Target, a cupin from an Acidobacteriota bacterium: MNERKVATERLASFGNDYTLIAHREGDGEAELHEREADFFMVQSGTATLVVGGEMVNGKTTAPNEVRGPSIKGGEKKALAAGDVVHIPPRVPHQLLVGAGKEFTYFVIKVVETP

Starting design, a 78-residue minibinder: RKLSKREEEFLEEFEEFRKEFRKYQRKLDRGDEKVSIYHVDEGGKVVKLTDKKEKERFFRYFSKILEKIEKEIERRRR

Here is the predicted structure of the unmutated complex.
Amino acid sequence: MNERKVATERLASFGNDYTLIAHREGDGEAELHEREADFFMVQSGTATLVVGGEMVNGKTTAPNEVRGPSIKGGEKKALAAGDVVHIPPRVPHQLLVGAGKEFTYFVIKVVETP
Amino acid sequence: RKLSKREEEFLEEFEEFRKEFRKYQRKLDRGDEKVSIYHVDEGGKVVKLTDKKEKERFFRYFSKILEKIEKEIERRRR
């Protein structure tokens, strides 16, 4: 668990796509994926999704991956178990999970071909 | 080939996810409005899918991805 109390597990890959399970016990980083879309379904817990807007102090942390502390503007959407979300590439997003709360979701990453 | 501890944990969570996914499908088939699918457009705008046929199309796509995962798991077990 890192300082934002996030644990992820990449479990399967097939072609350009891969899957993971993510468990958060605090706010996640703002994330922007240049070449992959997120499809996820909330397994348990609740979170606020912040999406769109502008990433604050974004830094490239790996090829095609930008991370930052927060997003300015954008839309916020409360998520609960059973909700499904699709986020296209190049759209910043962040999952906010209050301290002492938990949020678990199953993610499919669909990677664009150039 | 024998699965690792992490692979076994994934398999258990994947099976629980599949059970929830089947409940989700049944709710969509009944027209349960409490089931929500959100699509974010390229400009970052959240669009809630309200049309049953659009929800079913999205659900079929997601089901095909789950099927691919099932096939990959079976491949690793061989």

The site is a largely hydrophobic face of the target's strands, including Phe39, Met41, Phe106 and Ile108, with a neighbouring loop. The binder lays two helices against it, and the first of its two strands pairs with the backbone of target Val84 and His86. All structures and outcomes here are computed predictions, and none has been measured. Each trial mutates the incumbent, the best binder so far.

Trial 1, Phe17Tyr + Tyr38Asp + Arg76Met, is predicted to be very harmful. The variant cannot be placed with confidence, so only the old contacts offer clues. Binder Phe17, in helix 1, lay against target Met41 and Phe106, and Tyr38, in strand 1, covered target Lys77, Leu79, Asp83 and Val85. A short, charged aspartate probably suits that patch poorly.

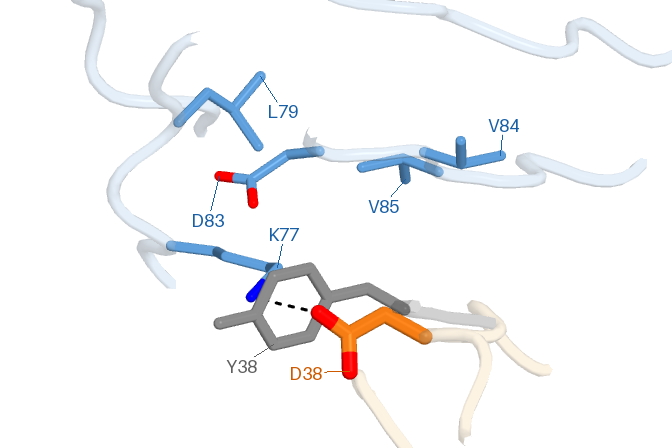
Tyr38Asp beside target Lys77, Leu79, Asp83 and Val85, with the old side chain gray, the new one orange and target residues blue. Dashes in these pictures mark polar contacts in a single prediction; the discussion ignores those that don't recur across predictions.

With Val35Phe + Val46Leu + Glu72Arg in trial 2, predicted affinity rises, and this variant becomes the incumbent. The pose shifts. Binder Phe35, in a loop, reaches target Gly82, while Leu46, in strand 2, meets target Val51 and Lys77 and keeps its backbone hydrogen bond to Glu75. Binder Arg72 makes no lasting contact. The larger hydrophobic side chains plausibly cover more surface, though neither is tested alone.

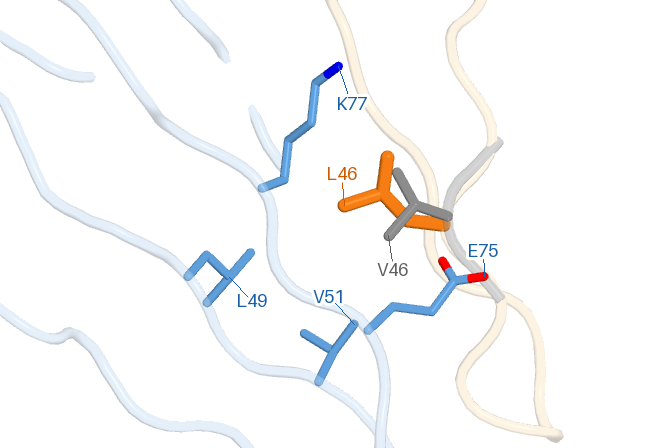
Val46Leu among target Leu49, Val51, Glu75 and Lys77.

Trial 3 introduces Phe17Gln + Leu66Tyr + Ile69Pro, and predicted affinity falls sharply, leaving no reliable pose. Binder Phe17 had rested on target Met41, Phe106, Val107 and Ile108, a hydrophobic patch likely to disfavor glutamine. Proline may also distort helix 2, where Ile69 met target Ile108.

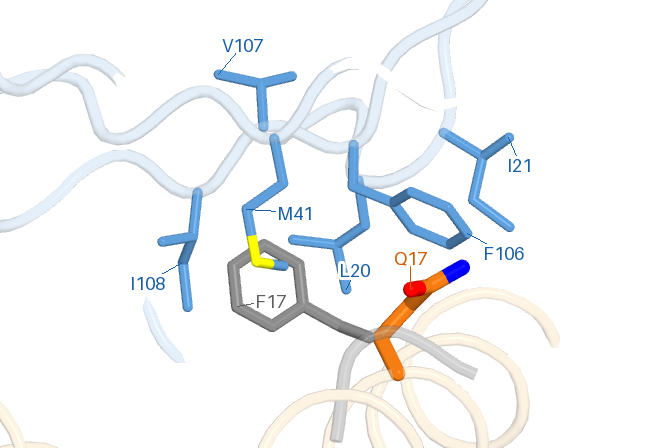
Phe17Gln, laid onto the earlier pose, near target Met41, Phe106, Val107 and Ile108.

For Phe14Gln + Glu16Asp + Ile69Val, trial 4, predicted affinity is much lower. In helix 1, Gln14 only grazes target Met41 and Phe106, and Asp16 loses a marginal contact with the latter. Binder Val69 trades target Ile108 for Phe14 and Thr19. Binder Tyr24 also loses its hydrogen bond to target Gly82, suggesting that the helices sit less well.

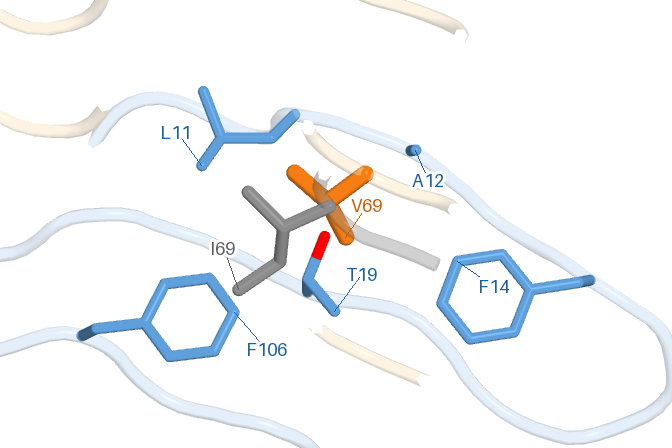
Ile69Val near target Phe14 and Thr19, with the old binder laid onto the new pose.

Trial 5, Glu9Leu + Phe21His + Ile69Val, is predicted to be harmful. In helix 1, Leu9 stays clear of the target and the more polar His21 still meets target Met41. The pose shifts, Val69 again leaves target Ile108, and the same Tyr24 hydrogen bond disappears. The repetition casts suspicion on Val69 without isolating it.

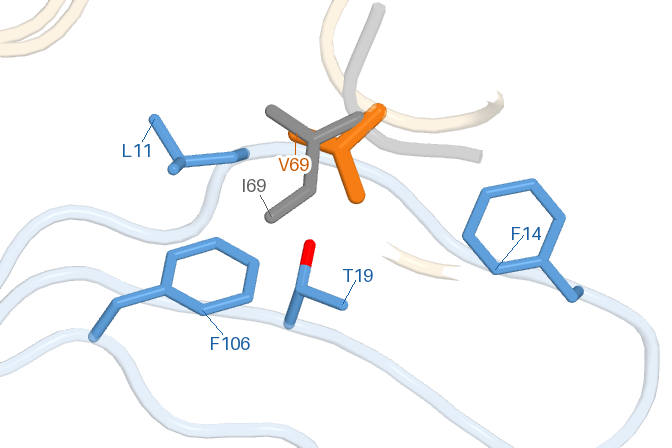
Ile69Val near target Leu11, Phe14 and Thr19, with the old binder laid onto the new pose.

In trial 6, Arg6Lys + Glu9Val + Phe35Val, predicted affinity falls steeply. The two new residues early in helix 1 merely brush target Ala12, while restoring valine at binder position 35 removes the contact with target Gly82. That loss suggests the ring is useful, but may not explain so large a drop.

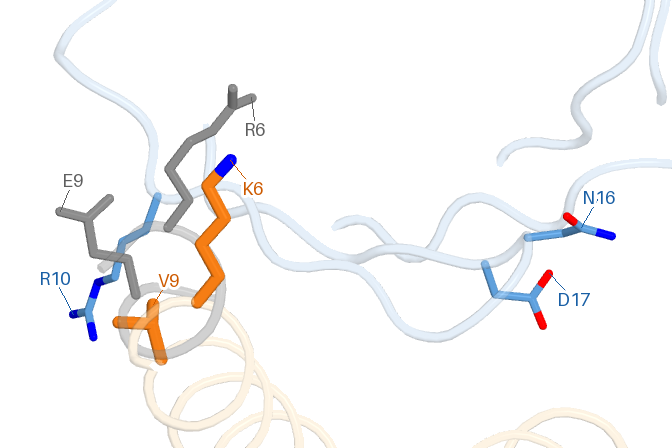
Arg6Lys and Glu9Val with target Arg10, Asn16 and Asp17.

Trial 7 combines Glu20Lys + Phe21Leu + Tyr38His and is predicted to be strongly harmful. Binder His38 preserves the strand pairing and the contact with target Lys77 but gives up Leu79, Asp83 and Val85. In helix 1, Lys20 and Leu21 both retain target Met41, though Lys20 loses Phe106. Backbone pairing apparently needs side-chain coverage to support it.

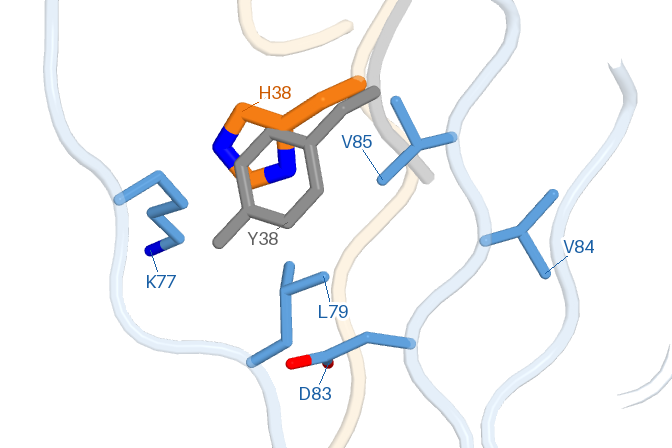
Tyr38His beside target Lys77, Leu79, Asp83 and Val85.

Trial 8, Arg6Ala + Glu9Lys + Phe10Tyr, is predicted to be helpful and supplies the new incumbent. In helix 1, Tyr10 keeps the old ring's contact with target Phe14, adds Tyr18 and hydrogen-bonds to the backbone of target Asp17. Binder Ala6 and Lys9 contribute little or no contact. The added hydroxyl is a plausible cause, since it can satisfy exposed backbone without sacrificing aromatic packing.

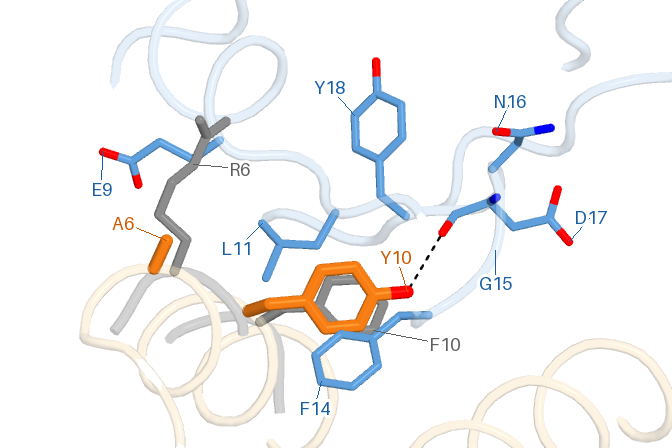
Phe10Tyr and Arg6Ala near target Leu11, Phe14, Asp17 and Tyr18.

With Glu20Lys + Phe62Met + Ile65Ala in trial 9, predicted affinity is far lower. Binder Lys20 again loses target Phe106. In helix 2, Met62 keeps target Phe39 but exchanges His86 and Val110 for Val84, and Ala65 scarcely reaches the Val110 that isoleucine covered. Thinner packing under both helices may be responsible.

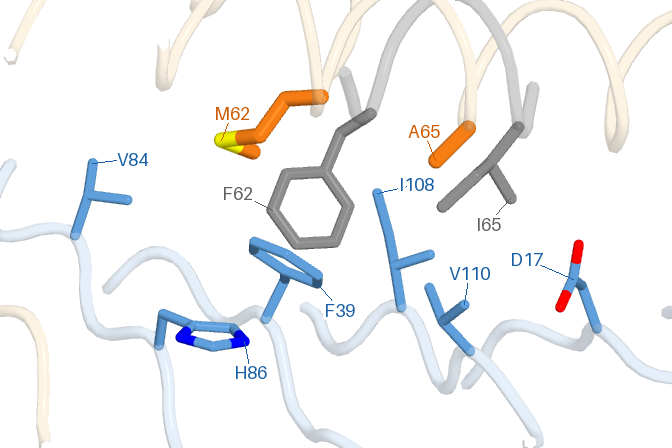
Phe62Met and Ile65Ala near target Phe39, Val84, His86 and Val110.

Trial 10 makes Ala6Asp + Tyr24Val + Tyr38Gln, and predicted affinity falls a long way. In helix 1, Val24 retains target Val84 but loses Met41 and Gly82, including the hydrogen bond that valine has no hydroxyl to make. Binder Gln38 loses target Leu79 and Asp83. A new hydrogen bond from binder Asp6 to target Ser13 seems insufficient to offset two missing rings.

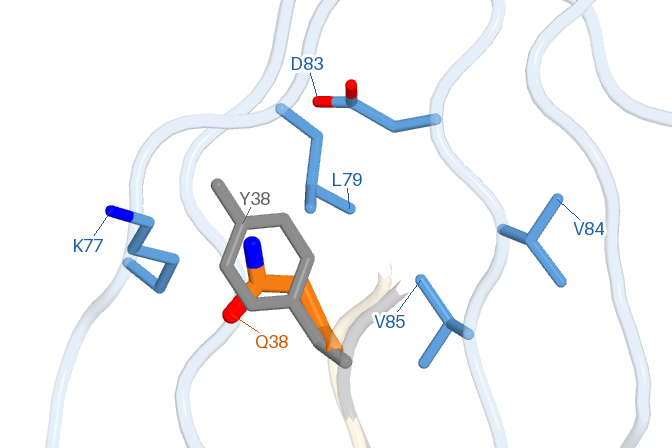
Tyr38Gln beside target Lys77, Leu79, Asp83 and Val85.

Trial 11, Phe17Leu + Gln25Arg + Gly44Asn, is predicted to be harmless but no improvement, so the incumbent stays. Binder Leu17 holds target Thr19, Phe106 and Ile108 while releasing Phe39, Met41 and Val107. Binder Asn44, in strand 2, settles against target Gly52 and Val91, and Arg25 makes no steady contact. Position 17 appears to accept a smaller hydrophobic residue.

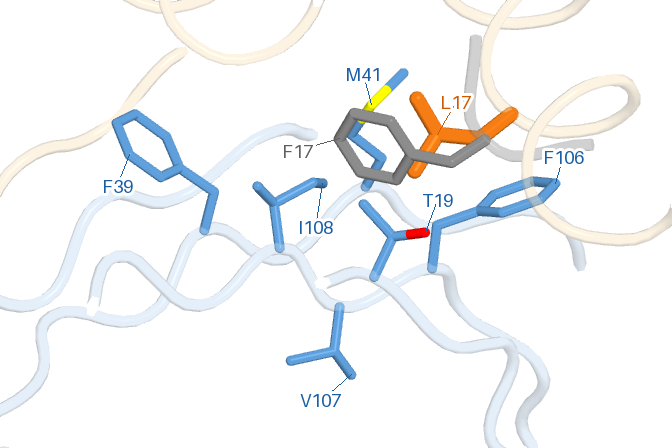
Phe17Leu among target Thr19, Phe39, Met41, Phe106 and Ile108.

For Glu7Trp + Phe21Val + Phe59Tyr in trial 12, predicted affinity is much lower. In helix 1, Trp7 keeps target Leu11 but loses Phe14, and Val21 keeps Met41 but loses Phe39. Binder Tyr59, in helix 2, hardly touches the target, whereas phenylalanine met Phe39 and Val84. The pose shifts and binder Tyr10 loses its earlier contacts, so the damage seems widely spread.

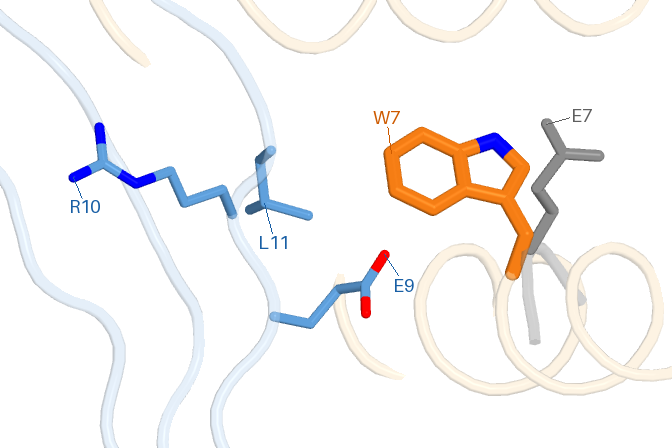
Glu7Trp near target Glu9, Arg10 and Leu11, with the old binder laid onto the new pose.

Trial 13, Glu13Val + Glu20Phe + Phe62Ser, is predicted to be very harmful. Binder Val13 moves from target Leu20 to Leu11, and Phe20 exchanges target Phe106 for Gly82. Binder Ser62 only skims target Phe39 and loses His86 and Val110. A small polar side chain probably leaves this hydrophobic spot underfilled.

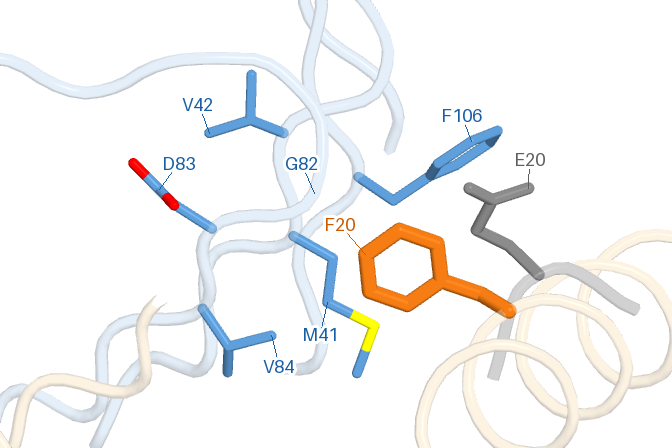
Glu20Phe near target Met41, Gly82 and Phe106.

Trial 14 brings Phe17Leu + Glu42Pro + Phe62Leu. Predicted affinity is higher, and the variant becomes the incumbent. Binder Leu17 packs as in trial 11, and Leu62 keeps target Phe39 while exchanging His86 and Val110 for Ile108. Binder Pro42 makes only glancing contact but might stiffen the loop between the strands. Binder Tyr10 now hydrogen-bonds to target Thr19 instead of Asp17. Since Leu17 brought no net gain with its earlier partners, the other two mutations may matter here.

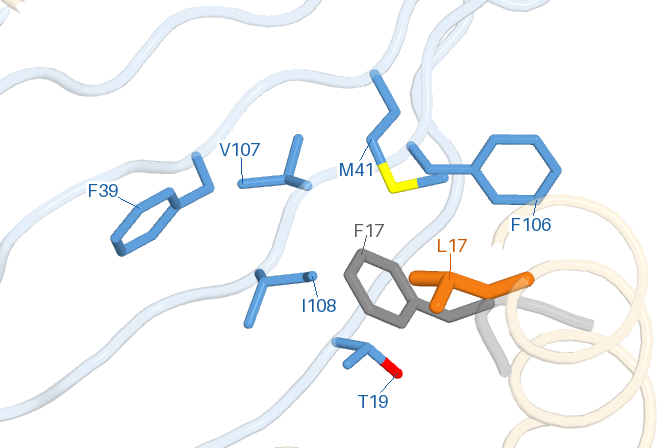
Phe17Leu with target Thr19, Phe106 and Ile108.

After Phe21Tyr + His39Val + Gly44Asn in trial 15, predicted affinity is essentially unchanged, and the incumbent is retained. Binder Tyr21 preserves an aromatic contact with target Met41. Binder Val39, in strand 1, gives up a hydrogen bond to target His86, while Asn44 again meets target Gly52 and Val91. Either that bond matters little or the new packing compensates.

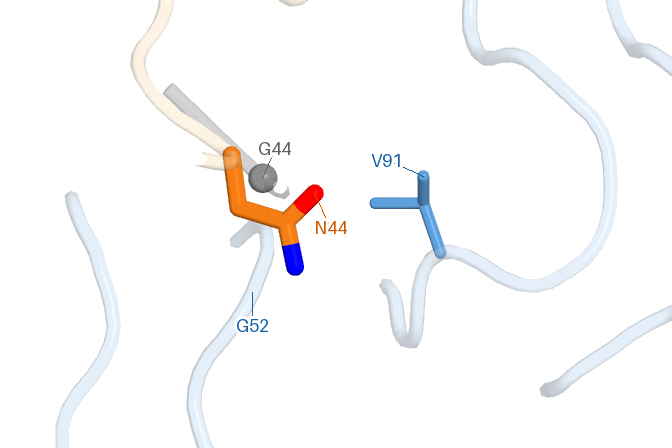
Gly44Asn beside target Gly52 and Val91.

Trial 16, Glu7Leu + Tyr61Trp + Leu62Ala, is predicted to be strongly harmful. Binder Leu7 cannot make glutamate's hydrogen bond to target Ser13 and also loses target Phe14. In helix 2, Trp61 extends from target Phe39 to His86 and Val110, but Ala62 no longer reaches Ile108. Extra bulk at one position apparently does not repair losses at others.

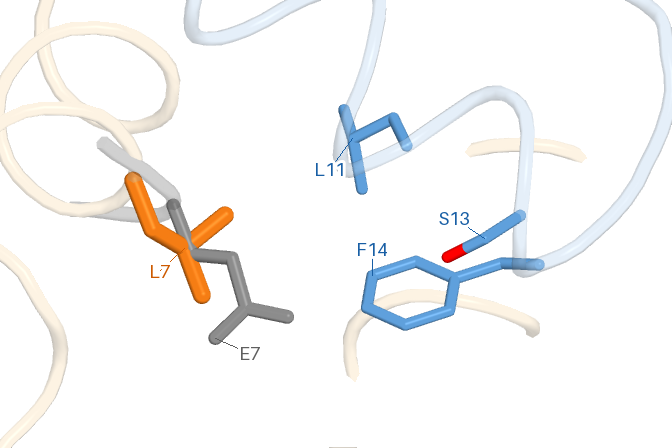
Glu7Leu near target Leu11, Ser13 and Phe14.

With Leu46Asn + Phe59Ile + Tyr61Phe in trial 17, predicted affinity falls. Binder Asn46 adds a hydrogen bond to target Glu75 but loses Val51, possibly a poor exchange for nonpolar packing. In helix 2, Ile59 loses a faint contact with target Val84, while Phe61 keeps Phe39 and adds Val110. Binder Glu7 also loses its bond to target Ser13, which clouds attribution.

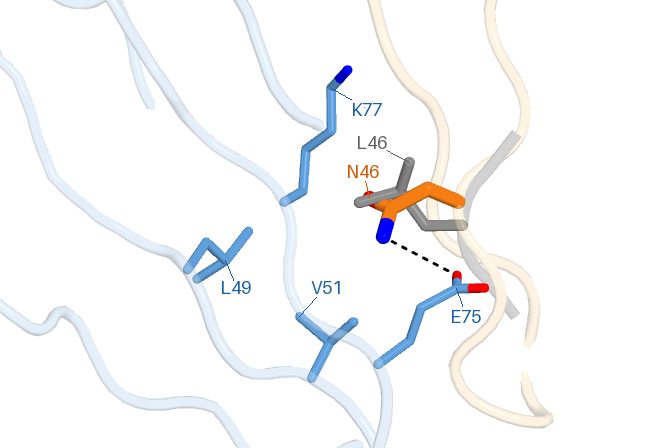
Leu46Asn among target Leu49, Val51, Glu75 and Lys77.

Trial 18 tests Tyr10Leu + Phe14Tyr + Ile73Tyr, and predicted affinity is far lower. Lacking a ring and hydroxyl, binder Leu10 loses target Phe14 and the hydrogen bonds to Thr19. Binder Tyr14 leaves target Thr19, and Tyr73, in helix 2, leaves target Phe14. Both helices thus seem to loosen their hold on this end of the site.

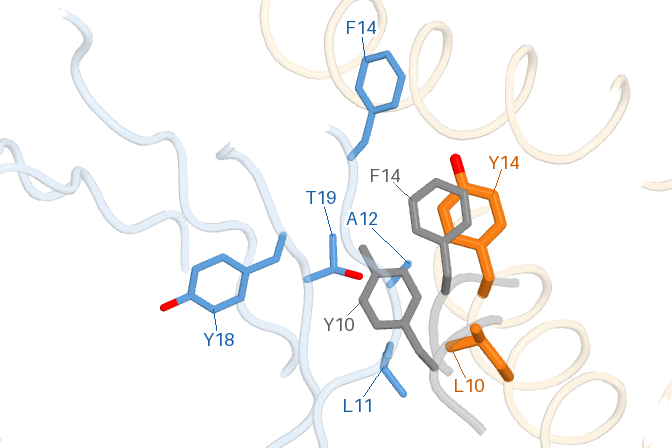
Tyr10Leu and Phe14Tyr near target Leu11, Ala12, Phe14 and Thr19.

Trial 19, Glu7Lys + Glu16Gln + Arg76Pro, is predicted to be harmful. Binder Gln16 keeps target Ile21 and Phe106, but Lys7 loses target Leu11, Phe14 and the Ser13 hydrogen bond. Binder Pro76 leaves target Phe14 and may fray the end of helix 2. These losses around the target loop are the likelier explanation.

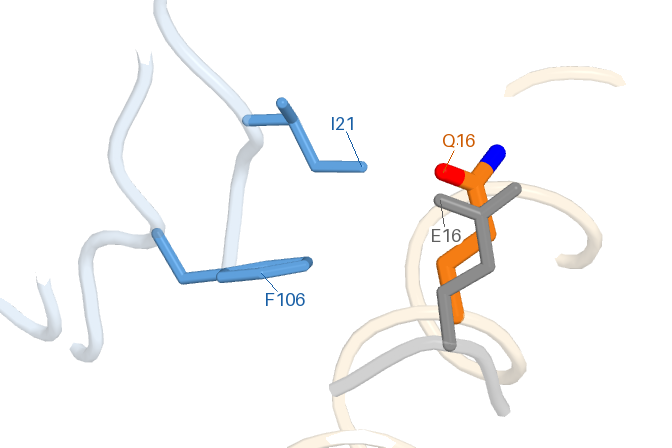
Glu16Gln beside target Ile21 and Phe106.

The best design is that of trial 14, which also carries the mutations from trials 2 and 8. Its interface is confidently modelled, and its predicted affinity is far higher than that of the start.

Final design: RKLSKAEEKYLEEFEELRKEFRKYQRKLDRGDEKFSIYHVDPGGKLVKLTDKKEKERFFRYLSKILEKIEKRIERRRR

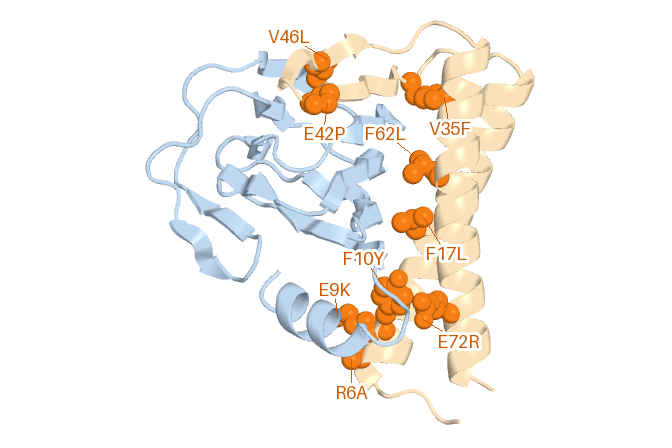
The final complex, with the target pale blue, the binder pale orange and side chains that differ from the start as orange spheres.

The predictions favor a binder strand paired with target Val84 and His86, with Tyr38 covering target Lys77, Leu79 and Val85. Nearby, they favor Leu46 against target Val51, and Tyr24 and Phe35 at target Gly82. The target's hydrophobic face suits leucines at binder positions 17 and 62, an aromatic residue at 21 and isoleucines at 65 and 69. Toward the target loop, binder Tyr10 and Glu7 combine packing with hydrogen bonds to target Thr19 and Ser13. Binder positions 25, 39 and 44 appear more tolerant.

The predictions disfavor smaller polar residues at binder position 38, very small ones at 62, replacement of Glu7 or Glu20, and prolines in helix 2. Because every trial combines mutations, each of these preferences remains an inference.